# Shaping an antibody against a bacterial cold shock protein

A lysine stands out on one loop of our target, probable cold shock protein A from bacteria. In the starting design, an antibody Fv, acidic side chains from the heavy and light chains converged on it. Around it lay aromatic rings, other basic residues and loops with accessible backbone. Every structure and outcome here was predicted by a model, and none was measured in an experiment.

The target: MTITGTVKWFNAEKGFGFIARADGPDVFVHYSGIIGQGFRSLAEDDRVQFEISQGKRGPQAVQVQRVEATVGAAAGSSDSG

The starting antibody: VH: EVQLVQSGAEVKKPGASVKVSCKASGYTFTDHAYYWVRQAPGQGLEWIGEIDLALRTINFNEKFKSRATLTVDTSTSTAYLELSSLRSEDTAVYYCARTGPEHYWGQGTLVTVSS VL: DIQMTQSPSSLSASVGDRVTITCKASQNVYNSLAWFQQKPGKAPKGLIYSANTLQSGVPSRFSGSGSGTDFTLTISSLQPEDFATYYCQQDHYVPSTFGQGTKVEIK

Predicted complex (target, then binder):
Amino acid sequence: MTITGTVKWFNAEKGFGFIARADGPDVFVHYSGIIGQGFRSLAEDDRVQFEISQGKRGPQAVQVQRVEATVGAAAGSSDSG
Amino acid sequence: EVQLVQSGAEVKKPGASVKVSCKASGYTFTDHAYYWVRQAPGQGLEWIGEIDLALRTINFNEKFKSRATLTVDTSTSTAYLELSSLRSEDTAVYYCARTGPEHYWGQGTLVTVSS
Amino acid sequence: DIQMTQSPSSLSASVGDRVTITCKASQNVYNSLAWFQQKPGKAPKGLIYSANTLQSGVPSRFSGSGSGTDFTLTISSLQPEDFATYYCQQDHYVPSTFGQGTKVEIK
Repeated sequence: MTITGTVKWFNAEKGFGFIARADGPDVFVHYSGIIGQGFRSLAEDDRVQFEISQGKRGPQAVQVQRVEATVGAAAGSSDSG
Repeated sequence: EVQLVQSGAEVKKPGASVKVSCKASGYTFTDHAYYWVRQAPGQGLEWIGEIDLALRTINFNEKFKSRATLTVDTSTSTAYLELSSLRSEDTAVYYCARTGPEHYWGQGTLVTVSS
Repeated sequence: DIQMTQSPSSLSASVGDRVTITCKASQNVYNSLAWFQQKPGKAPKGLIYSANTLQSGVPSRFSGSGSGTDFTLTISSLQPEDFATYYCQQDHYVPSTFGQGTKVEIK
């Protein structure tokens, strides 16, 4: 079940954060759940799609990837630092 | 540089307990998870459990849950595994490791259980 | 428990060969997959985390690929110091589990 949400925060040193969604509680995300190559991180306000899996850390986001906004590259505008 | 240094080898009799230490250096101790793995002679790797200091969780392999205790001392940046009610089949090298995201391992601690 | 099955159990190869080791999970472990190298008498050393990401200080001839249930470790040009046993580990489910290992011998 694919869900969309917005990254609330992600700590690159600890390798985890949370994704806010409209229809439920914030969802935990670990770096191992992020799709990509190399160093995996997210930025505050990134729009993402994901699934929820019951892993060792409880319910967590998996298959996390940034989604394109309906209007081009706006999804990359989050600035946490 | 990330380092995990374990306590020295132990020889125990069946029924005793052992406590292995794992001192961390070169990074922020409380931002990571620490897991323990053992390797019997000539065998593969068996995960015992982990303590995640960032998330404040502990998880065990059910095989060890009744006999294993995982603790930390944050003032000395040291993780501990205590394994009780030892049997001869517990003879193995015990490793501590850190994850998140990179994996680093201690040098191992040989625990020998014999009469 | 998630079973991690490595193939082959052992192999021999020459210096300069491309070596491929596979790891199959009994169910979806997403990208929570690590690869380790262990030399005789030594602790395991982390090579790859998150299925495809090279750890710091690991030579670039090592690479990882795959997701879900099927994963591959590749050594693009085998070197004499790569004689070792290689293990995969899933860390999505409790208990975390390792493959049985693949022994690489250099001839």

Numbering runs sequentially along each chain and follows no antibody convention. Residues marked heavy or light belong to the antibody. Each mutant was built on the best design so far, the incumbent, and compared with it.

## 1. Heavy P101Y

The short version for heavy P101Y: better predicted binding. In CDR-H3, the proline had simply rested against target Tyr31. Tyrosine kept that contact, spread onto target Gly15 and Phe39, and hydrogen-bonded to the backbone of Ala12 and Arg40, while its own backbone bonded to Tyr31.

A ring with a polar tip seemed well suited to this mixture of aromatic surface and exposed backbone. Although heavy Asp31 lost its salt bridge to target Lys14, the mutant became the incumbent.

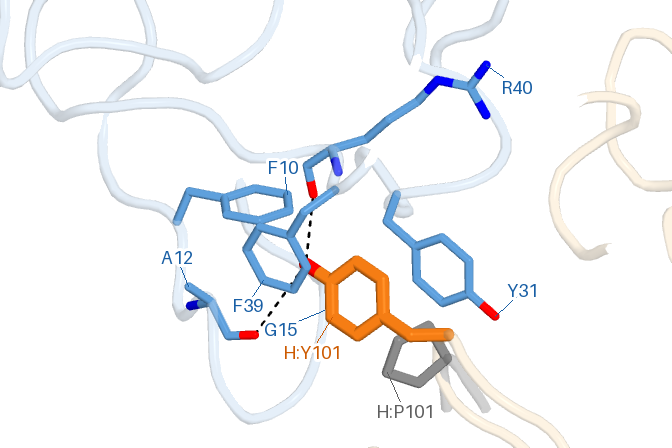
Heavy P101Y, with the old side chain in gray, the new one in orange, and target residues including Ala12, Tyr31, Phe39 and Arg40 in blue. The close-ups each come from a single predicted structure, whose polar contacts are dashed; the text follows the consensus of the predictions, so the two can differ.

## 2. Light Y30L

With light Y30L in place, predicted binding was far weaker than for the incumbent. This CDR-L1 tyrosine had lain across target Ser53, Val62 and Gln63, whereas leucine reached only Val62. Hydrogen bonds elsewhere also disappeared, including that from light His92 to target Ser53. The broad ring probably covered the strand surface in a way that a shorter, branched side chain could not, and it was retained.

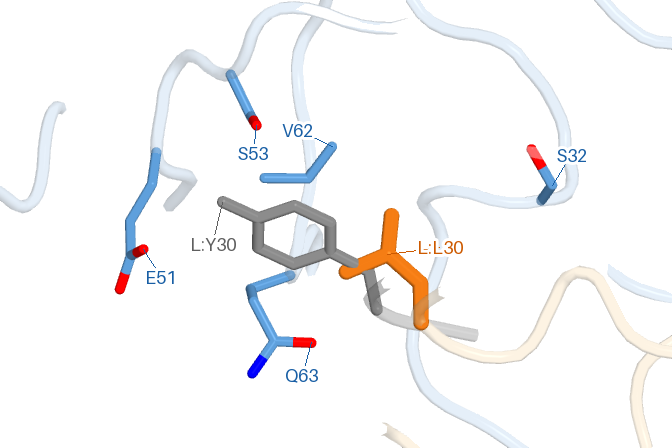
Light Y30L beside target Ser53, Val62 and Gln63.

## 3. Heavy Y101F

Modelled binding under heavy Y101F was severely impaired. Phenylalanine preserved the packing against target Gly15, Tyr31 and Phe39, but without the hydroxyl, the bonds to the backbone of Ala12 and Arg40 vanished. We can infer that an aromatic ring in this spot needed its polar tip to satisfy the backbone groups beside it. The incumbent stood.

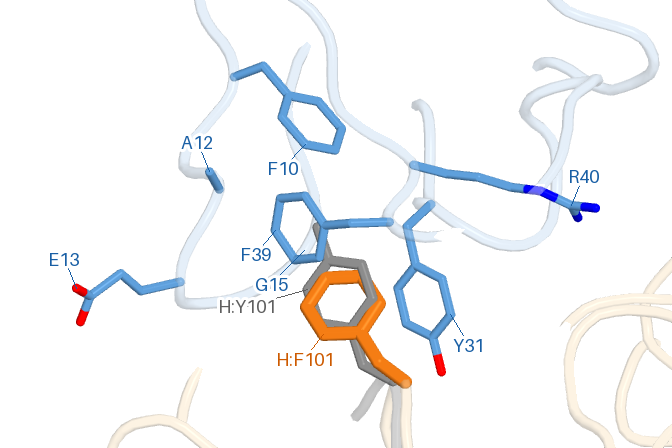
Heavy Y101F among target Ala12, Gly15, Tyr31, Phe39 and Arg40.

## 4. Heavy A54F/light T53Q

The computed binding call for heavy A54F/light T53Q was a large loss. In CDR-H2, phenylalanine kept alanine's contact with target Lys14 and added Phe16. In CDR-L2, threonine had nestled against target Gly38 and bonded to its backbone, but the longer glutamine only grazed that loop. Heavy Tyr101 also lost its bond to the backbone of target Arg40.

A looser hold on the loop was a plausible cause, though the substitutions were never tested apart. Neither was kept.

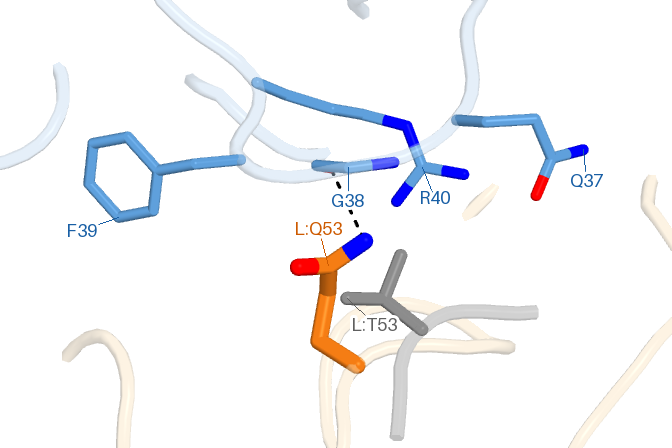
Light T53Q near target Gln37, Gly38, Phe39 and Arg40.

## 5. Heavy Y101L

In models of the complex, the heavy Y101L mutant bound about as favorably as the incumbent. Leucine gave up tyrosine's hydrogen bonds and its contact with target Phe39, settling against Lys14, Gly15 and Tyr31. Elsewhere, heavy Asp31 regained its salt bridge to target Lys14, heavy Asn59 bonded to the backbone of target Lys56, and the backbone of heavy Gly100 bonded to target His30.

Those adjustments may have offset the losses, so the hydroxyl was evidently dispensable when the side chain packed differently. With no gain on offer, tyrosine stayed.

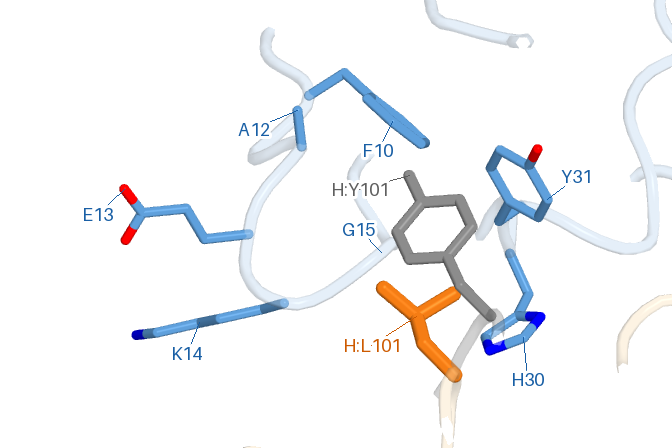
Heavy Y101L with target Lys14, Gly15, His30 and Tyr31.

## 6. Light S50N

The short version for light S50N: likely no change in predicted binding. This CDR-L2 position had bonded to target Arg40 through its backbone, which asparagine could do equally well. The larger side chain also leaned on target Tyr31 and Arg40, but the extra contact brought no clear benefit, and serine remained.

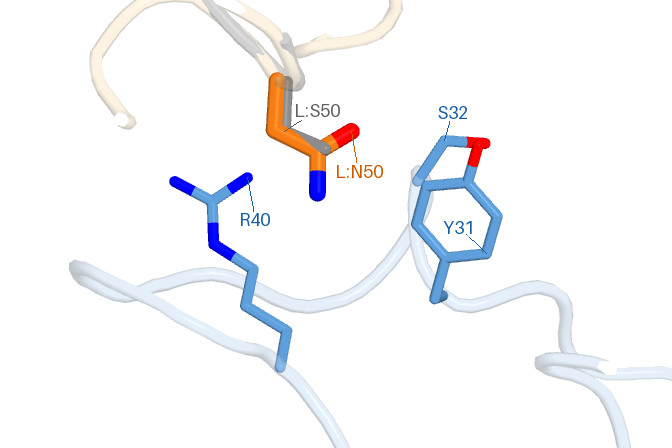
Light S50N next to target Tyr31, Ser32 and Arg40.

## 7. Heavy Y101G

With heavy Y101G in place, binding was expected to be much weaker than for the incumbent. Of everything tyrosine had done, only the backbone hydrogen bond to target Tyr31 survived. Heavy Asp31 recovered its salt bridge to target Lys14, as it had with leucine, but now no side chain covered Gly15 and Tyr31. Lost packing and perhaps a floppier loop could account for the drop. The mutant was set aside.

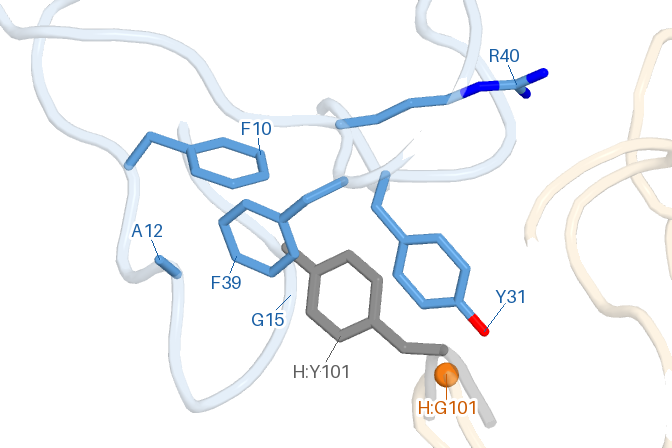
Heavy Y101G facing target Gly15, Tyr31, Phe39 and Arg40.

## 8. Heavy T99S

Predicted binding under heavy T99S was improved. Neither threonine nor serine at this CDR-H3 position touched the target consistently, so direct contacts did not explain the result. Farther away, light Asp91 gained a salt bridge to target Arg57, and light Tyr93 came against target Gly55. Removing a methyl group may have let the loops settle differently. This mutant became the incumbent, carrying heavy Ser99 alongside Tyr101.

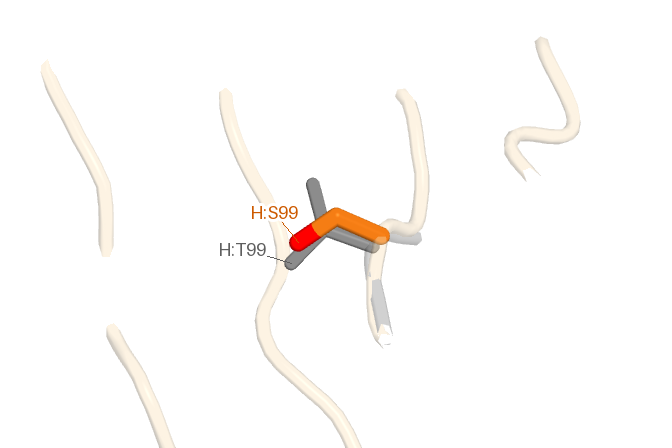
Heavy T99S, with no target residue near enough to be drawn.

## 9. Heavy N59R/Y101L

The binding prediction for heavy N59R/Y101L was a loss. In CDR-H2, asparagine had only brushed target Lys56, and arginine reached its backbone with a hydrogen bond. Leucine again surrendered tyrosine's hydrogen bonds and target Phe39 while picking up Lys14. The salt bridge from light Asp91 to target Arg57 broke.

Because leucine alone had been neutral, we might suspect the added positive charge near a basic loop. That earlier test lacked heavy Ser99, however, so the blame remained uncertain. Both substitutions were dropped.

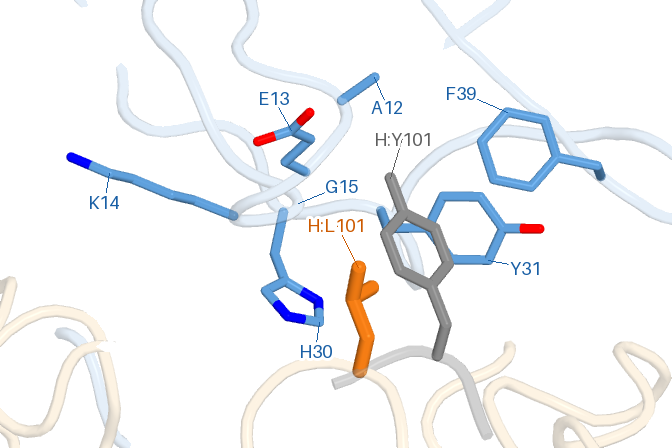
Heavy Y101L amid target Lys14, Gly15, Tyr31 and Phe39.

## 10. Heavy Y101E/light V94P

In the modelled complex, heavy Y101E/light V94P bound far less favorably than the incumbent. Glutamate lay along target Tyr31, Phe39 and Arg40 and still bonded to the Arg40 backbone, but it let go of Ala12 and Gly15. In CDR-L3, proline touched target Lys56 as valine had, while nearby light Asp91 lost its bridge to target Arg57.

Partly burying a charge could have been costly, and so could constraining CDR-L3. The pair did not separate these possibilities, and the incumbent held.

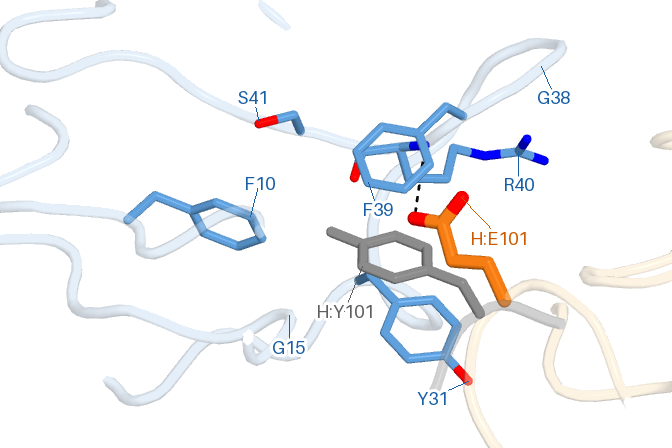
Heavy Y101E alongside target Tyr31, Phe39 and Arg40.

## 11. Heavy E50S/L55P

Computed binding under heavy E50S/L55P was sharply impaired. Both positions sat in CDR-H2. Glutamate had formed a salt bridge with target Lys56, whereas serine made no lasting contact. Proline retained leucine's packing against target Phe16 and Phe28 but no longer reached Arg57, which switched its salt bridge from light Asp91 to heavy Asp52.

Taking a countercharge from the lysine was a likely penalty, although proline may also have strained the loop. Neither substitution went forward.

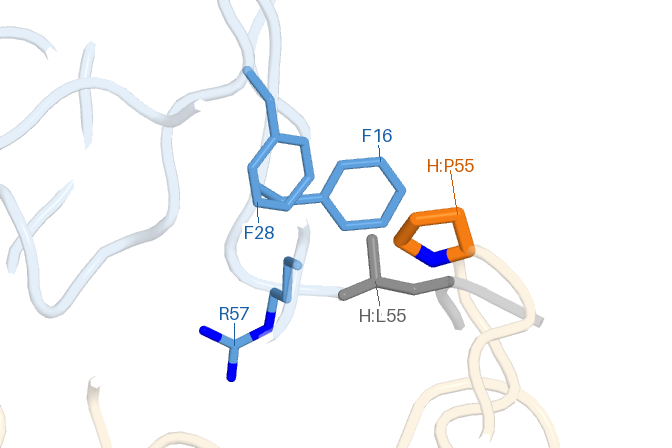
Heavy L55P by target Phe16, Phe28 and Arg57.

## 12. Light S50I

The short version for light S50I: predicted binding was about the same. Isoleucine lost serine's backbone hydrogen bond to target Arg40 and instead rested against Tyr31, Ser32 and Arg40. Taken with the asparagine result, this suggested a tolerant position, where polar and nonpolar side chains served similarly. Serine was kept.

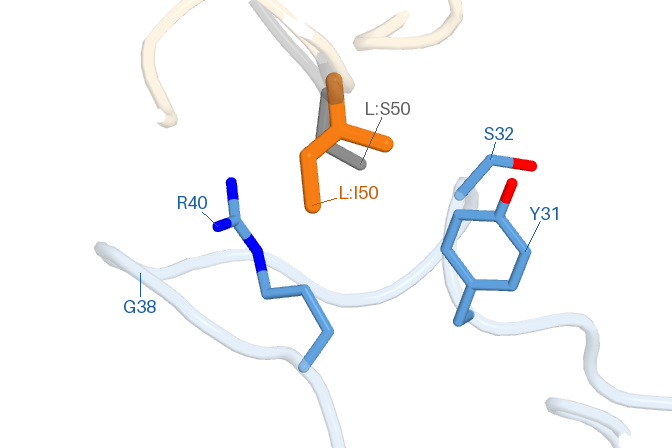
Light S50I beside target Tyr31, Ser32, Gly38 and Arg40.

## 13. Light S32D/H92F

With light S32D/H92F in place, predicted binding was stronger than for the incumbent. In CDR-L1, aspartate preserved the old hydrogen bond to the target's own Ser32, packed against that residue, and added a salt bridge to target Arg57.

In CDR-L3, phenylalanine kept histidine's contacts with target Gly55 and Gln60 and its backbone pairing with Lys56, while extending onto Gln54 and Val62. It could not hydrogen-bond to target Ser53, but light Tyr30 took over that role. Broader packing, a better polar fit or both may have helped, and the pair entered the incumbent together.

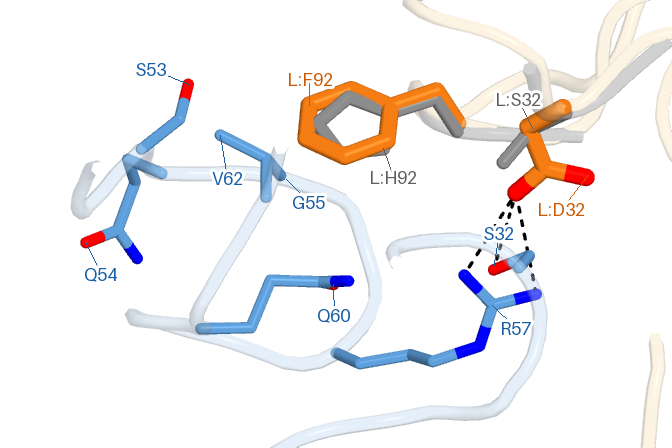
Light S32D/H92F with target Ser32, Ser53, Gln54, Gly55, Arg57, Gln60 and Val62.

## 14. Light T53E/D91T

Modelled binding under light T53E/D91T was called a large loss. Glutamate maintained threonine's contacts with target Gly38 and gained a salt bridge to Arg40. In CDR-L3, however, replacing aspartate removed the salt bridges to target Lys56 and Arg57, leaving a backbone hydrogen bond to Lys56.

Losing the acid at this basic loop seemed the likelier cause, though no mutant isolated it. The incumbent was unchanged.

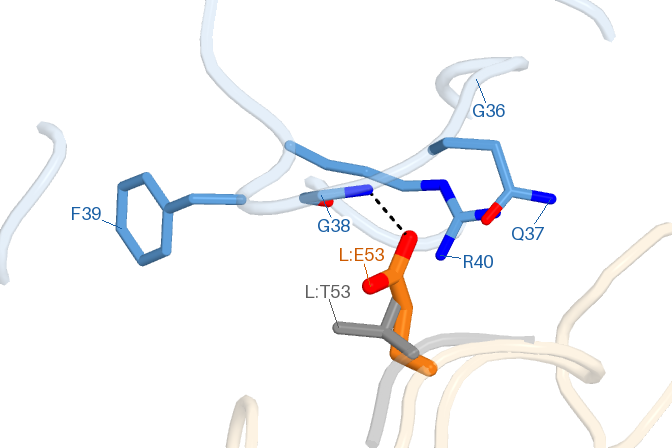
Light T53E near target Gln37, Gly38, Phe39 and Arg40.

## 15. Light D32N

In the computed complex, the light D32N mutant bound about as favorably as the incumbent. Asparagine held the hydrogen bond to target Ser32, while giving up the packing there and the salt bridge to Arg57. The charge therefore appeared unnecessary. That hinted that light Phe92 had driven the earlier gain, although it was never tested beside the original light Ser32. Aspartate stayed.

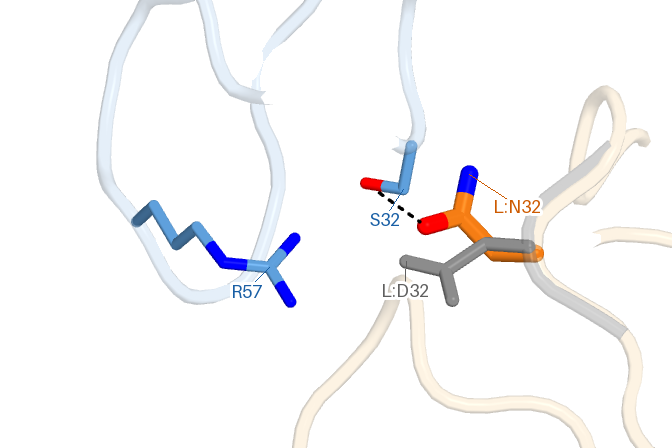
Light D32N with target Ser32 and Arg57.

## What this target wants from a binder

The best design combined heavy T99S/P101Y with light S32D/H92F. It was predicted to bind far better than the starting antibody, and its interface was modelled with confidence.

Its sequence: VH: EVQLVQSGAEVKKPGASVKVSCKASGYTFTDHAYYWVRQAPGQGLEWIGEIDLALRTINFNEKFKSRATLTVDTSTSTAYLELSSLRSEDTAVYYCARSGYEHYWGQGTLVTVSS VL: DIQMTQSPSSLSASVGDRVTITCKASQNVYNDLAWFQQKPGKAPKGLIYSANTLQSGVPSRFSGSGSGTDFTLTISSLQPEDFATYYCQQDFYVPSTFGQGTKVEIK

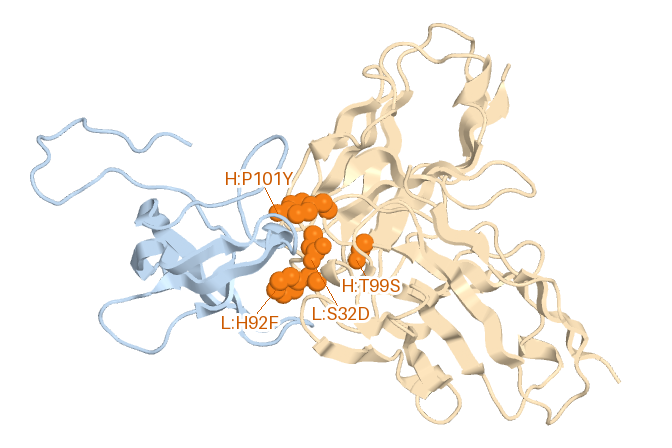
The whole final complex, with the target in pale blue, the antibody in pale orange, and side chains that differ from the start as orange spheres.

The predictions favored acids around target Lys56 and Arg57, particularly heavy Glu50 and light Asp91, though each was removed only alongside another substitution. At heavy 101, they favored a side chain covering target Gly15 and Tyr31: tyrosine with its backbone-binding hydroxyl, or, in one background, a differently seated leucine. Along the target strands at Ser53 and Val62, they favored the aromatic rings of light Tyr30 and, as part of a pair, light Phe92.

In supporting roles, heavy Leu55 covered target Phe16 and Phe28, light Thr53 held the Gly38 backbone, and serine outdid threonine at heavy 99 without steady contact. Light 32 accepted aspartate or asparagine, and light 50 accepted serine, asparagine or isoleucine.

The predictions argued against phenylalanine or glycine at heavy 101 and leucine at light 30. Less certainly, because the evidence came from pairs, they discouraged glutamate at heavy 101, arginine at heavy 59, proline at heavy 55 or light 94, and larger side chains at heavy 54 or light 53.